Designing a minibinder against a Lactococcus PTS transporter EIIB component

The surface this minibinder covers is mostly helical, with a patch of aliphatic side chains, a phenylalanine beside an arginine, and a loop bearing two threonines. It belongs to the EIIB component of a Lactococcus PTS system transporter.

Target sequence: MLQIGLFCTTSLSGTILIGLLKEKIKDFEKEIKVMSFPLSEVLMVGKDCDCILLSPQARFNYQKIKKEFSDEKLIMIPAEDFVSDDVSRIAEAIKAKLK

Starting binder, 94 residues: SFKEEFLEFLKNPKVQRFLKLAERLDYLMVRFKKLAKEKGVVSEEYKRIYDKADKLEDKFSDAANNGEAIEKIEEFEKELKEILEEMEEFLKRN

Predicted complex (target, then binder):
């Protein structure tokens, strides 16, 4: 089972995005669990994630987060994708990191 | 340590409140840029609001890197709320 963590500042935006992502990646070759967490938990919870999704507000700390995790795990979500109901680019980025 | 400072920063309730407002700004900025692109509008008002947001981001990032963000967080929040109000008013008129 692969663990994907979305680290964001609000639970509503995270809940909506997770729902859209789960549907978009449900046919991936491995079982995937997608959960959201407060951004403040990224250094601890992110260690257990196979892929770390960062909301746009993480940009103020991205250089620091990048020091703790491999670029191979990190996806910094652009604001345009984060607010969109079309998650195709995020889903493709996830699939690329998990292959 | 770097990790302790990082956690203290992100767990601070005032920082959390600021980042929630920044999420709202990021949402509105997407619409703000889309409007300018669709209408070809680069008004003085658009540029002033955009420049205020850009400068606030630079100031906050510098303060966060210098360990001064929490000390100045109420000033940053006030400025961010003013920018949000200006941007919302602009979007209503255009």
């Amino acid at each position: 089972m692969l663990q994907i963590g979305l680290f964001c500042t609000t639970s509503l935006s995270g809940t909506i995005l997770i729902g859209l992502l789960k549907e978009k990646i449900k046919d991936f070759e491995k079982e995937i669990k997608v959960m959201s967490f407060p951004l403040s938990e990224v250094l601890m919870v992110g260690k257990d994630c196979d892929c770390i999704l960062l909301s746009p507000q993480a940009r103020f700390n991205y250089q620091k987060i990048k020091k703790e995790f491999s670029d191979e795990k990190l996806i910094m979500i652009p604001a345009e994708d984060f607010v969109s109901d079309d998650v195709s680019r995020i889903a493709e980025a996830i699939k690329a990191k998990l292959k | 340590s770097f990790k302790e400072e990082f956690l203290e920063f992100l767990k601070n309730p005032k920082v959390q409140r600021f980042l929630k407002l920044a999420e709202r700004l990021d949402y509105l900025m997407v619409r703000f840029k889309k409007l300018a692109k669709e209408k070809g509008v680069v008004s003085e008002e658009y540029k002033r609001i955009y420049d205020k947001a850009d400068k606030l981001e630079d100031k906050f990032s510098d303060a966060a890197n210098n360990g001064e963000a929490i000390e100045k967080i109420e000033e940053f929040e006030k400025e961010l709320k003013e920018i949000l109000e200006e941007m919302e008013e602009f979007l209503k008129r255009n």

Every structure here is a prediction, and each effect on binding is judged from the modelled interface rather than measured. Each mutant is built on the running best, initially the starting binder, and compared with it.

1. What happens when F6I and F9L are made together in the binder's first helix? F6 rests against target V42, L43, N61, K64 and I65, while F9 only grazes target N61. Result: Computed binding goes down sharply. The mutant cannot be placed reliably on the target. Losing the well-surrounded F6 ring is a plausible cause, but either replacement could contribute.

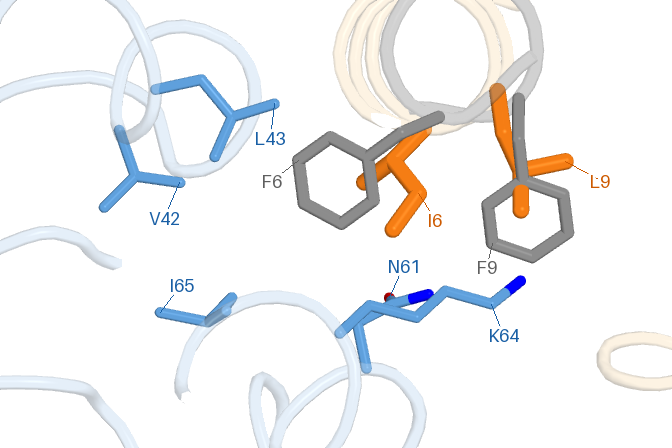
F6I and F9L laid onto the earlier design's pose, with old side chains gray, new ones orange, and target V42, L43, N61, K64 and I65 blue. Here and below, any dashes link polar atoms that lie close in one sampled model; only those that persist from model to model count as bonds in the text.

2. What about F9V alone, which shrinks the side chain brushing target N61? Result: This mutant underperforms in silico, and its position on the target is uncertain. So faint a contact hardly explains the loss; perhaps the ring also supports the binder's own fold.

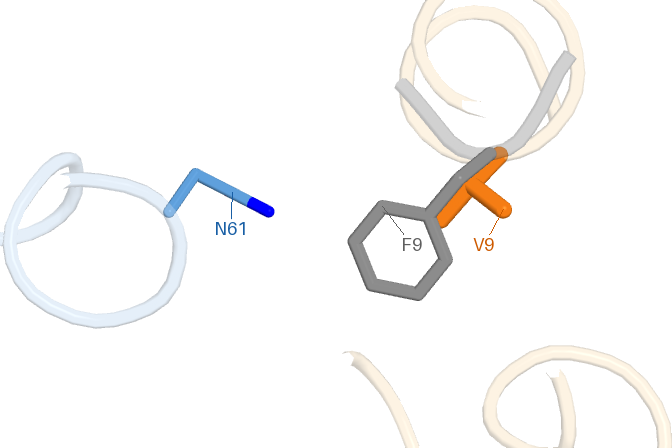
F9V beside target N61.

3. In the second helix, binder L19 lies against target F60. How does its isomer fare, in L19I? Result: Computed binding falls steeply, leaving no dependable arrangement of the complex. Isoleucine branches closer to the backbone, which may suit both the helix and the available space less well.

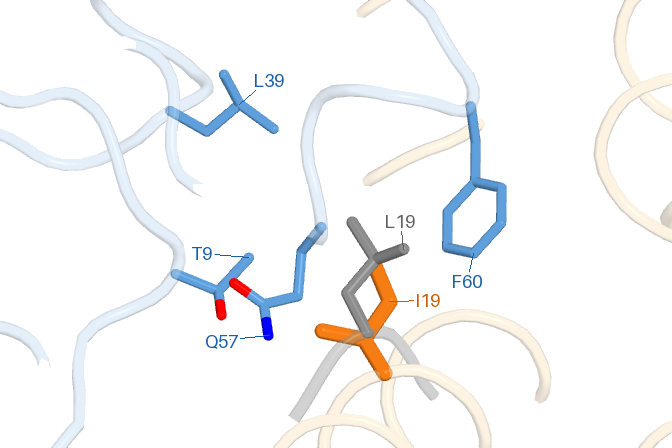
L19I among target T9, L39, Q57 and F60.

4. Binder E23, also in the second helix, hydrogen-bonds to target T9, T10 and S13 and leans on T10 and Q57. What does E23S do? Result: The mutant underperforms badly in silico, with no clear binding mode. Serine is probably too short to reach this cluster of hydroxyl-bearing residues, and it lacks glutamate's charge.

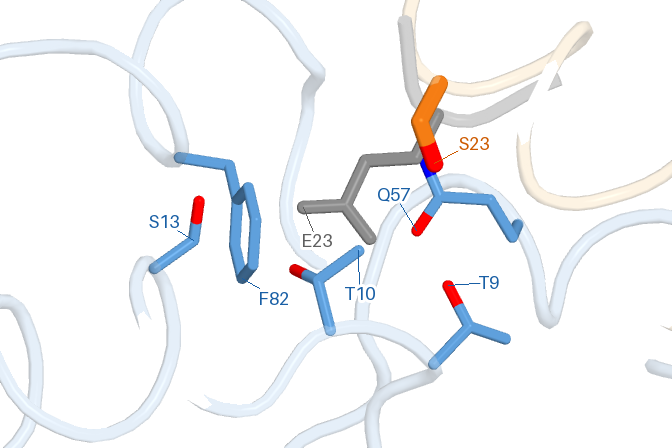
E23S with target T9, T10, S13 and Q57.

5. Suppose that glutamate becomes an amide, E23Q, while Y27F removes the hydroxyl from the binder ring touching target V83. What follows? Result: Computed binding goes far down, and no trustworthy placement emerges. Glutamine keeps the length, so both replacements of E23 fit a need for the carboxylate, although Y27F may share the blame here.

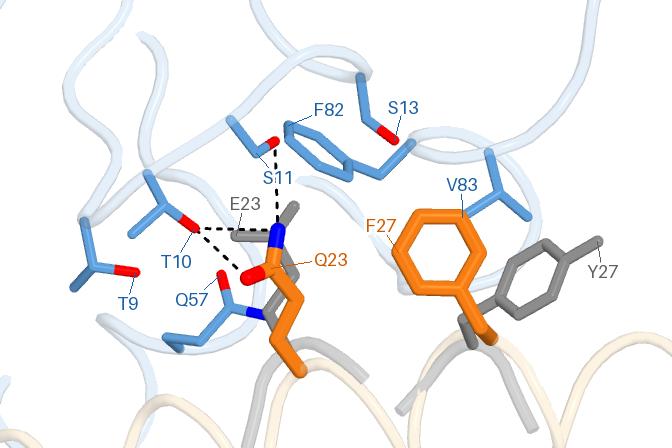
E23Q and Y27F with target T9, T10, S13, Q57 and V83.

6. In the third helix, binder E57 forms a salt bridge with target R59 and lies against R59 and F60. What comes of shortening it with E57D? Result: Computed binding goes up greatly, and the mutant becomes the running best. D57 keeps the salt bridge and the contact with target F60, while binder K3 stops resting on target E68. The contacts do not explain so large a gain, though a shorter acid may hold the charge in place with less flexibility.

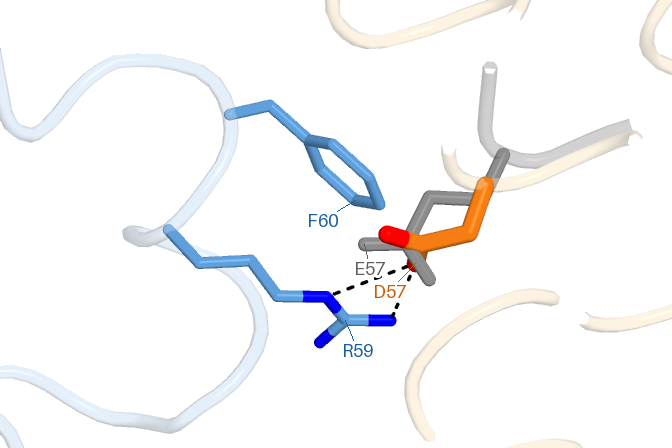
E57D beside target R59 and F60.

7. Binder A22, in the second helix, scarcely reaches target Q57 and F60. What is the effect of A22I? Result: The mutant outperforms the running best in silico and takes its place. I22 now sits against both target residues, suggesting that its larger nonpolar side chain fills space alanine leaves open.

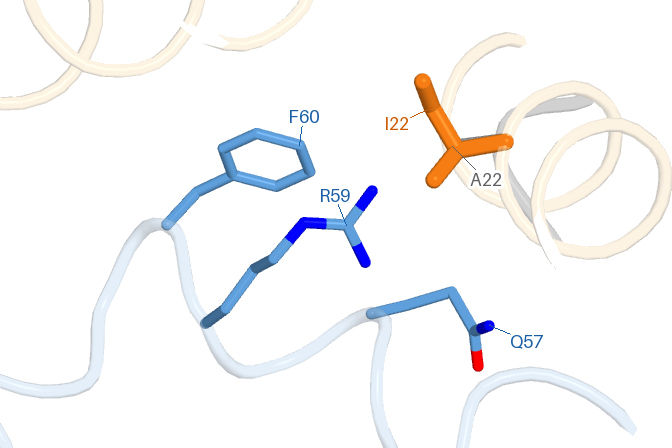
A22I with target Q57, R59 and F60.

8. In the first helix, binder F2 contacts target K64 and E68, and binder L10 contacts target L39 and S40. How do F2Y and L10R fare together? Result: There is a large drop in computed binding, and the binder finds no convincing position. A long, positive arginine may fit poorly beside target L39, but its effect cannot be separated from that of the tyrosine.

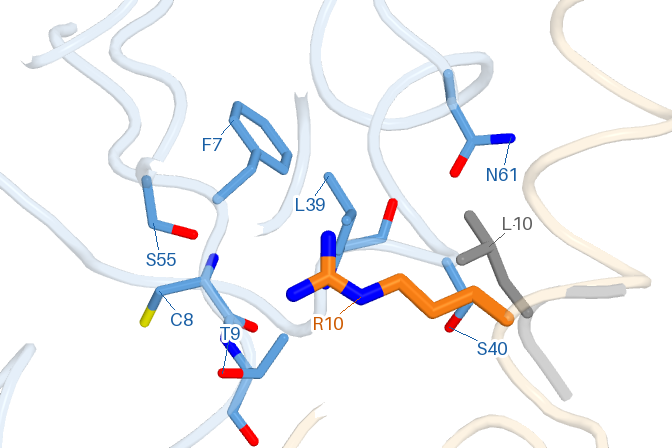
L10R laid onto the earlier design's pose, near target T9, L39, S40 and N61.

9. Binder S61, in the third helix, just skims target F60. What does S61P bring? Result: In silico, the mutant underperforms by a wide margin. Proline does settle against target F60, but binder D57 loses its contact with that ring, and binder F9 loses target N61. Lacking a backbone hydrogen-bond donor, proline probably distorts the helix.

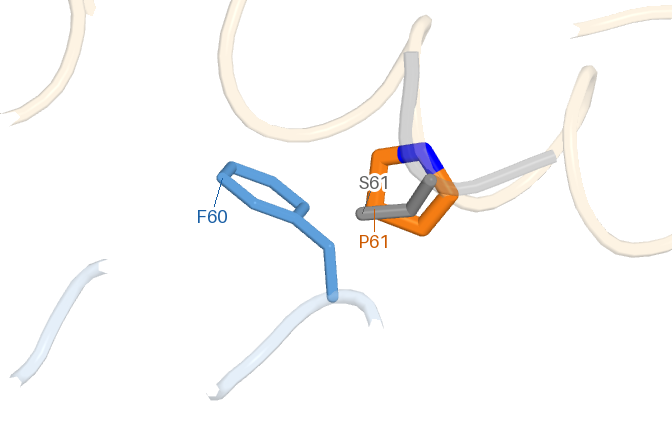
S61P next to target F60.

10. Binder K3, in the first helix, lies on target L43, close to the like charge of target K47. What changes with K3R? Result: Computed binding stays about level, so K3 is retained. Arginine only brushes target L43 and M44. It preserves the positive charge, which may be why little changes.

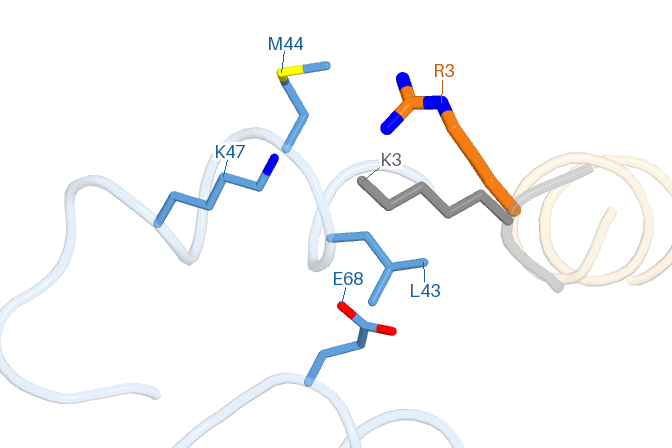
K3R with target L43, M44, K47 and E68.

11. Binder L19 now touches both T9 and F60 of the target. What if it becomes small and polar, in L19S? Result: Computed binding goes down. Serine makes only glancing contact with target T9 and Q57, and binder F6, F9 and Y27 lose their respective contacts with target V42, N61 and V83. Together with L19I, this suggests that both the bulk and the shape of leucine help seat the binder.

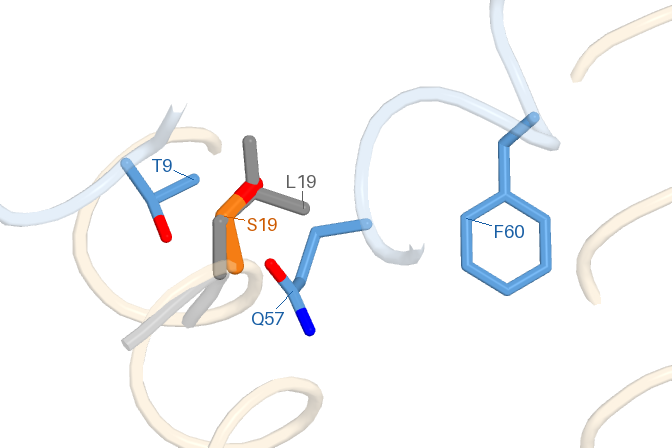
L19S with target T9, Q57 and F60.

12. How does I22V, which trims one carbon, affect the binder position resting on target Q57 and F60? Result: The two designs are roughly tied in silico, and I22 stays. Valine reaches the same two partners, so a smaller branched side chain appears sufficient.

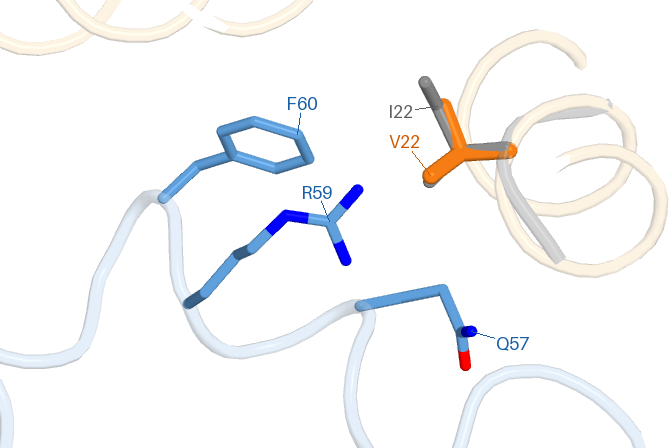
I22V with target Q57, R59 and F60.

13. Binder L10 lies against target L39 and S40, while binder A64, in the third helix, hardly meets target F60 and K64. What do L10E and A64V do together? Result: Computed binding goes up, and both replacements enter the running best. E10 keeps leucine's partners and adds a hydrogen bond to target N61, while V64 presses on target F60. Binder F6 gains contact with target S40, and binder F2 loses target E68. The new hydrogen bond, the fuller cover of the ring, or both may account for the gain.

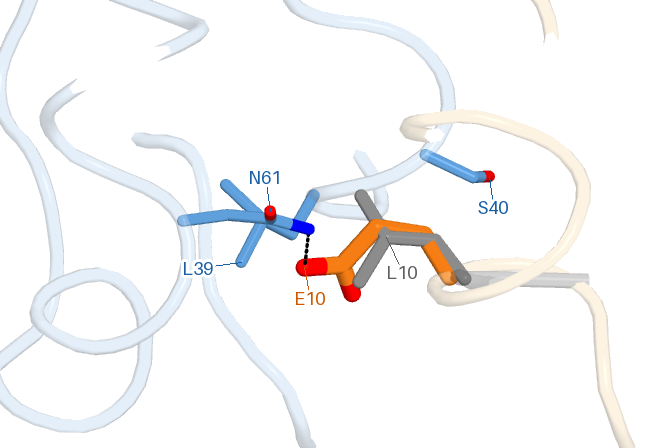
L10E with target L39, S40 and N61.

14. In the first helix, binder E5 grazes target K64, and binder K11 rests on target S40. What follows from E5K with K11R? Result: Computed binding is essentially unchanged, and neither replacement is kept. K5 and R11 touch those same partners only lightly, and binder E10 loses contact with target L39. Both positions seem peripheral, with even a charge reversal tolerated in this pair.

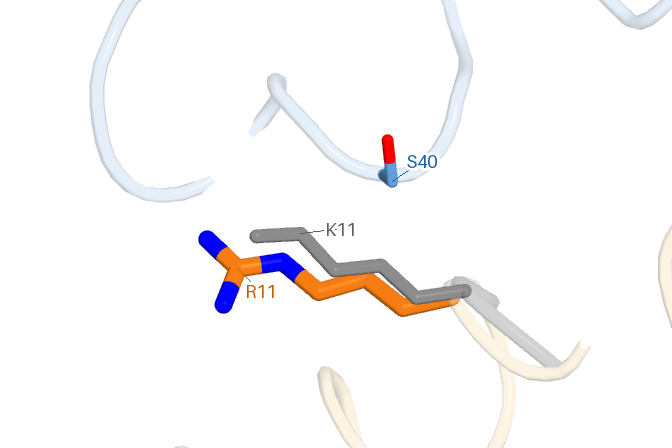
K11R beside target S40.

15. Binder D26, in the second helix, hydrogen-bonds to target Q57 and forms a salt bridge with target R59. How does the nonpolar replacement D26V compare? Result: It underperforms heavily in silico. Valine lies against target P56 and A79, and binder E23 gains a hydrogen bond to target Q57 and contact with target F82. These additions apparently cannot make up for aspartate's polar interactions.

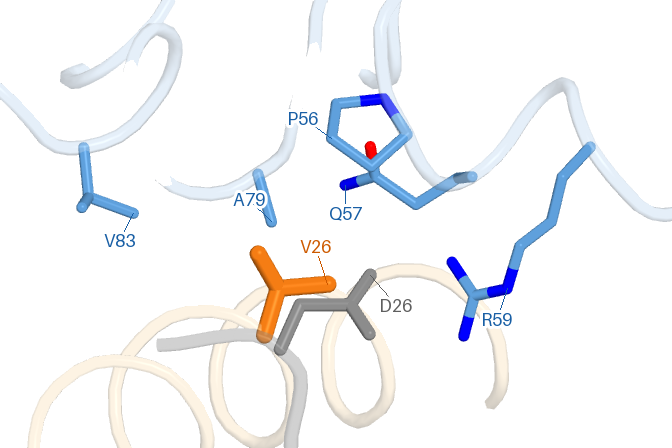
D26V among target P56, Q57, R59 and A79.

16. Binder E10 touches target L39 and S40 and hydrogen-bonds to N61, while binder I22 covers target Q57 and F60. What happens with E10W and I22A? Result: Computed binding drops a long way. Tryptophan keeps those contacts, including the hydrogen bond, and adds target A58, but A22 has no consistent partner. Binder F2 trades target K67 for E68, binder K3 loses its salt bridge to target E68, and binder F6 loses target K64. Undoing the favorable A22I probably contributes, and the bulky tryptophan may also shift the first helix.

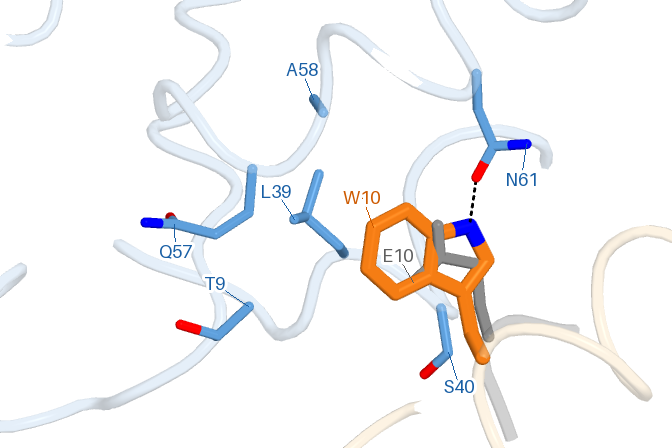
E10W with target L39, S40, A58 and N61.

17. What does K11L do, removing the charge from the binder side chain that rests on target S40? Result: Computed binding holds about steady, and the running best keeps K11. Leucine also contacts target S40, so charge seems to matter little here.

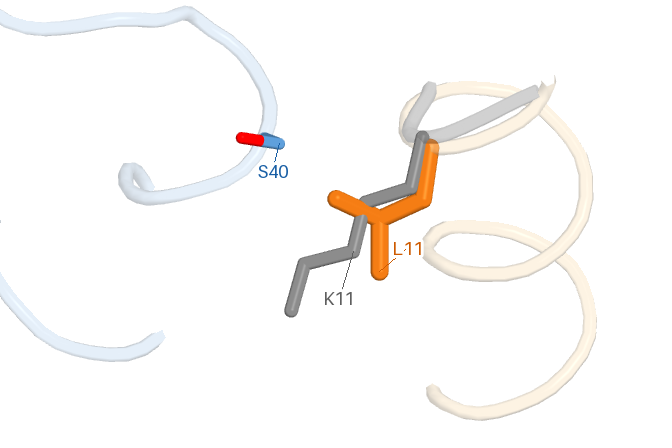
K11L beside target S40.

The best design overall carries L10E, A22I, E57D and A64V. It far outperforms the starting binder in silico, and its interface is predicted with confidence.

Final sequence: SFKEEFLEFEKNPKVQRFLKLIERLDYLMVRFKKLAKEKGVVSEEYKRIYDKADKLDDKFSDAVNNGEAIEKIEEFEKELKEILEEMEEFLKRN

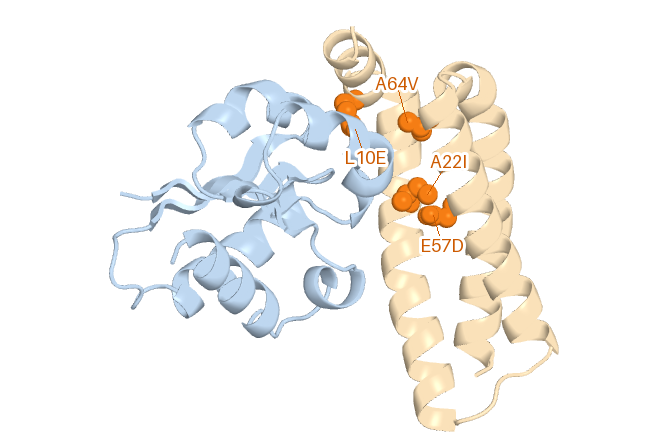
The whole final complex, with the target pale blue, the binder pale orange, and side chains that differ from the start as orange spheres.

What, then, does this target want from a binder? The predictions favor well-placed acids: aspartates at binder positions 26 and 57 pairing with target R59, and glutamate at 23 facing target T10 and S13. Around target F60 they favor nonpolar side chains, with leucine at binder position 19 and isoleucine or valine at 22. Binder V64 on that ring and E10 near target N61 are supported only as a pair. Phenylalanine is favored at binder position 9 and probably at 6, where it spans the target's aliphatic patch, while positions 3, 5 and 11 tolerate the replacements tried.

The predictions argue against removing the acids at binder positions 23 and 26, shrinking or rebranching L19, returning position 22 to alanine, and putting proline at 61 in the third helix. Arginine and tryptophan at position 10 are suspect, though neither is tested alone.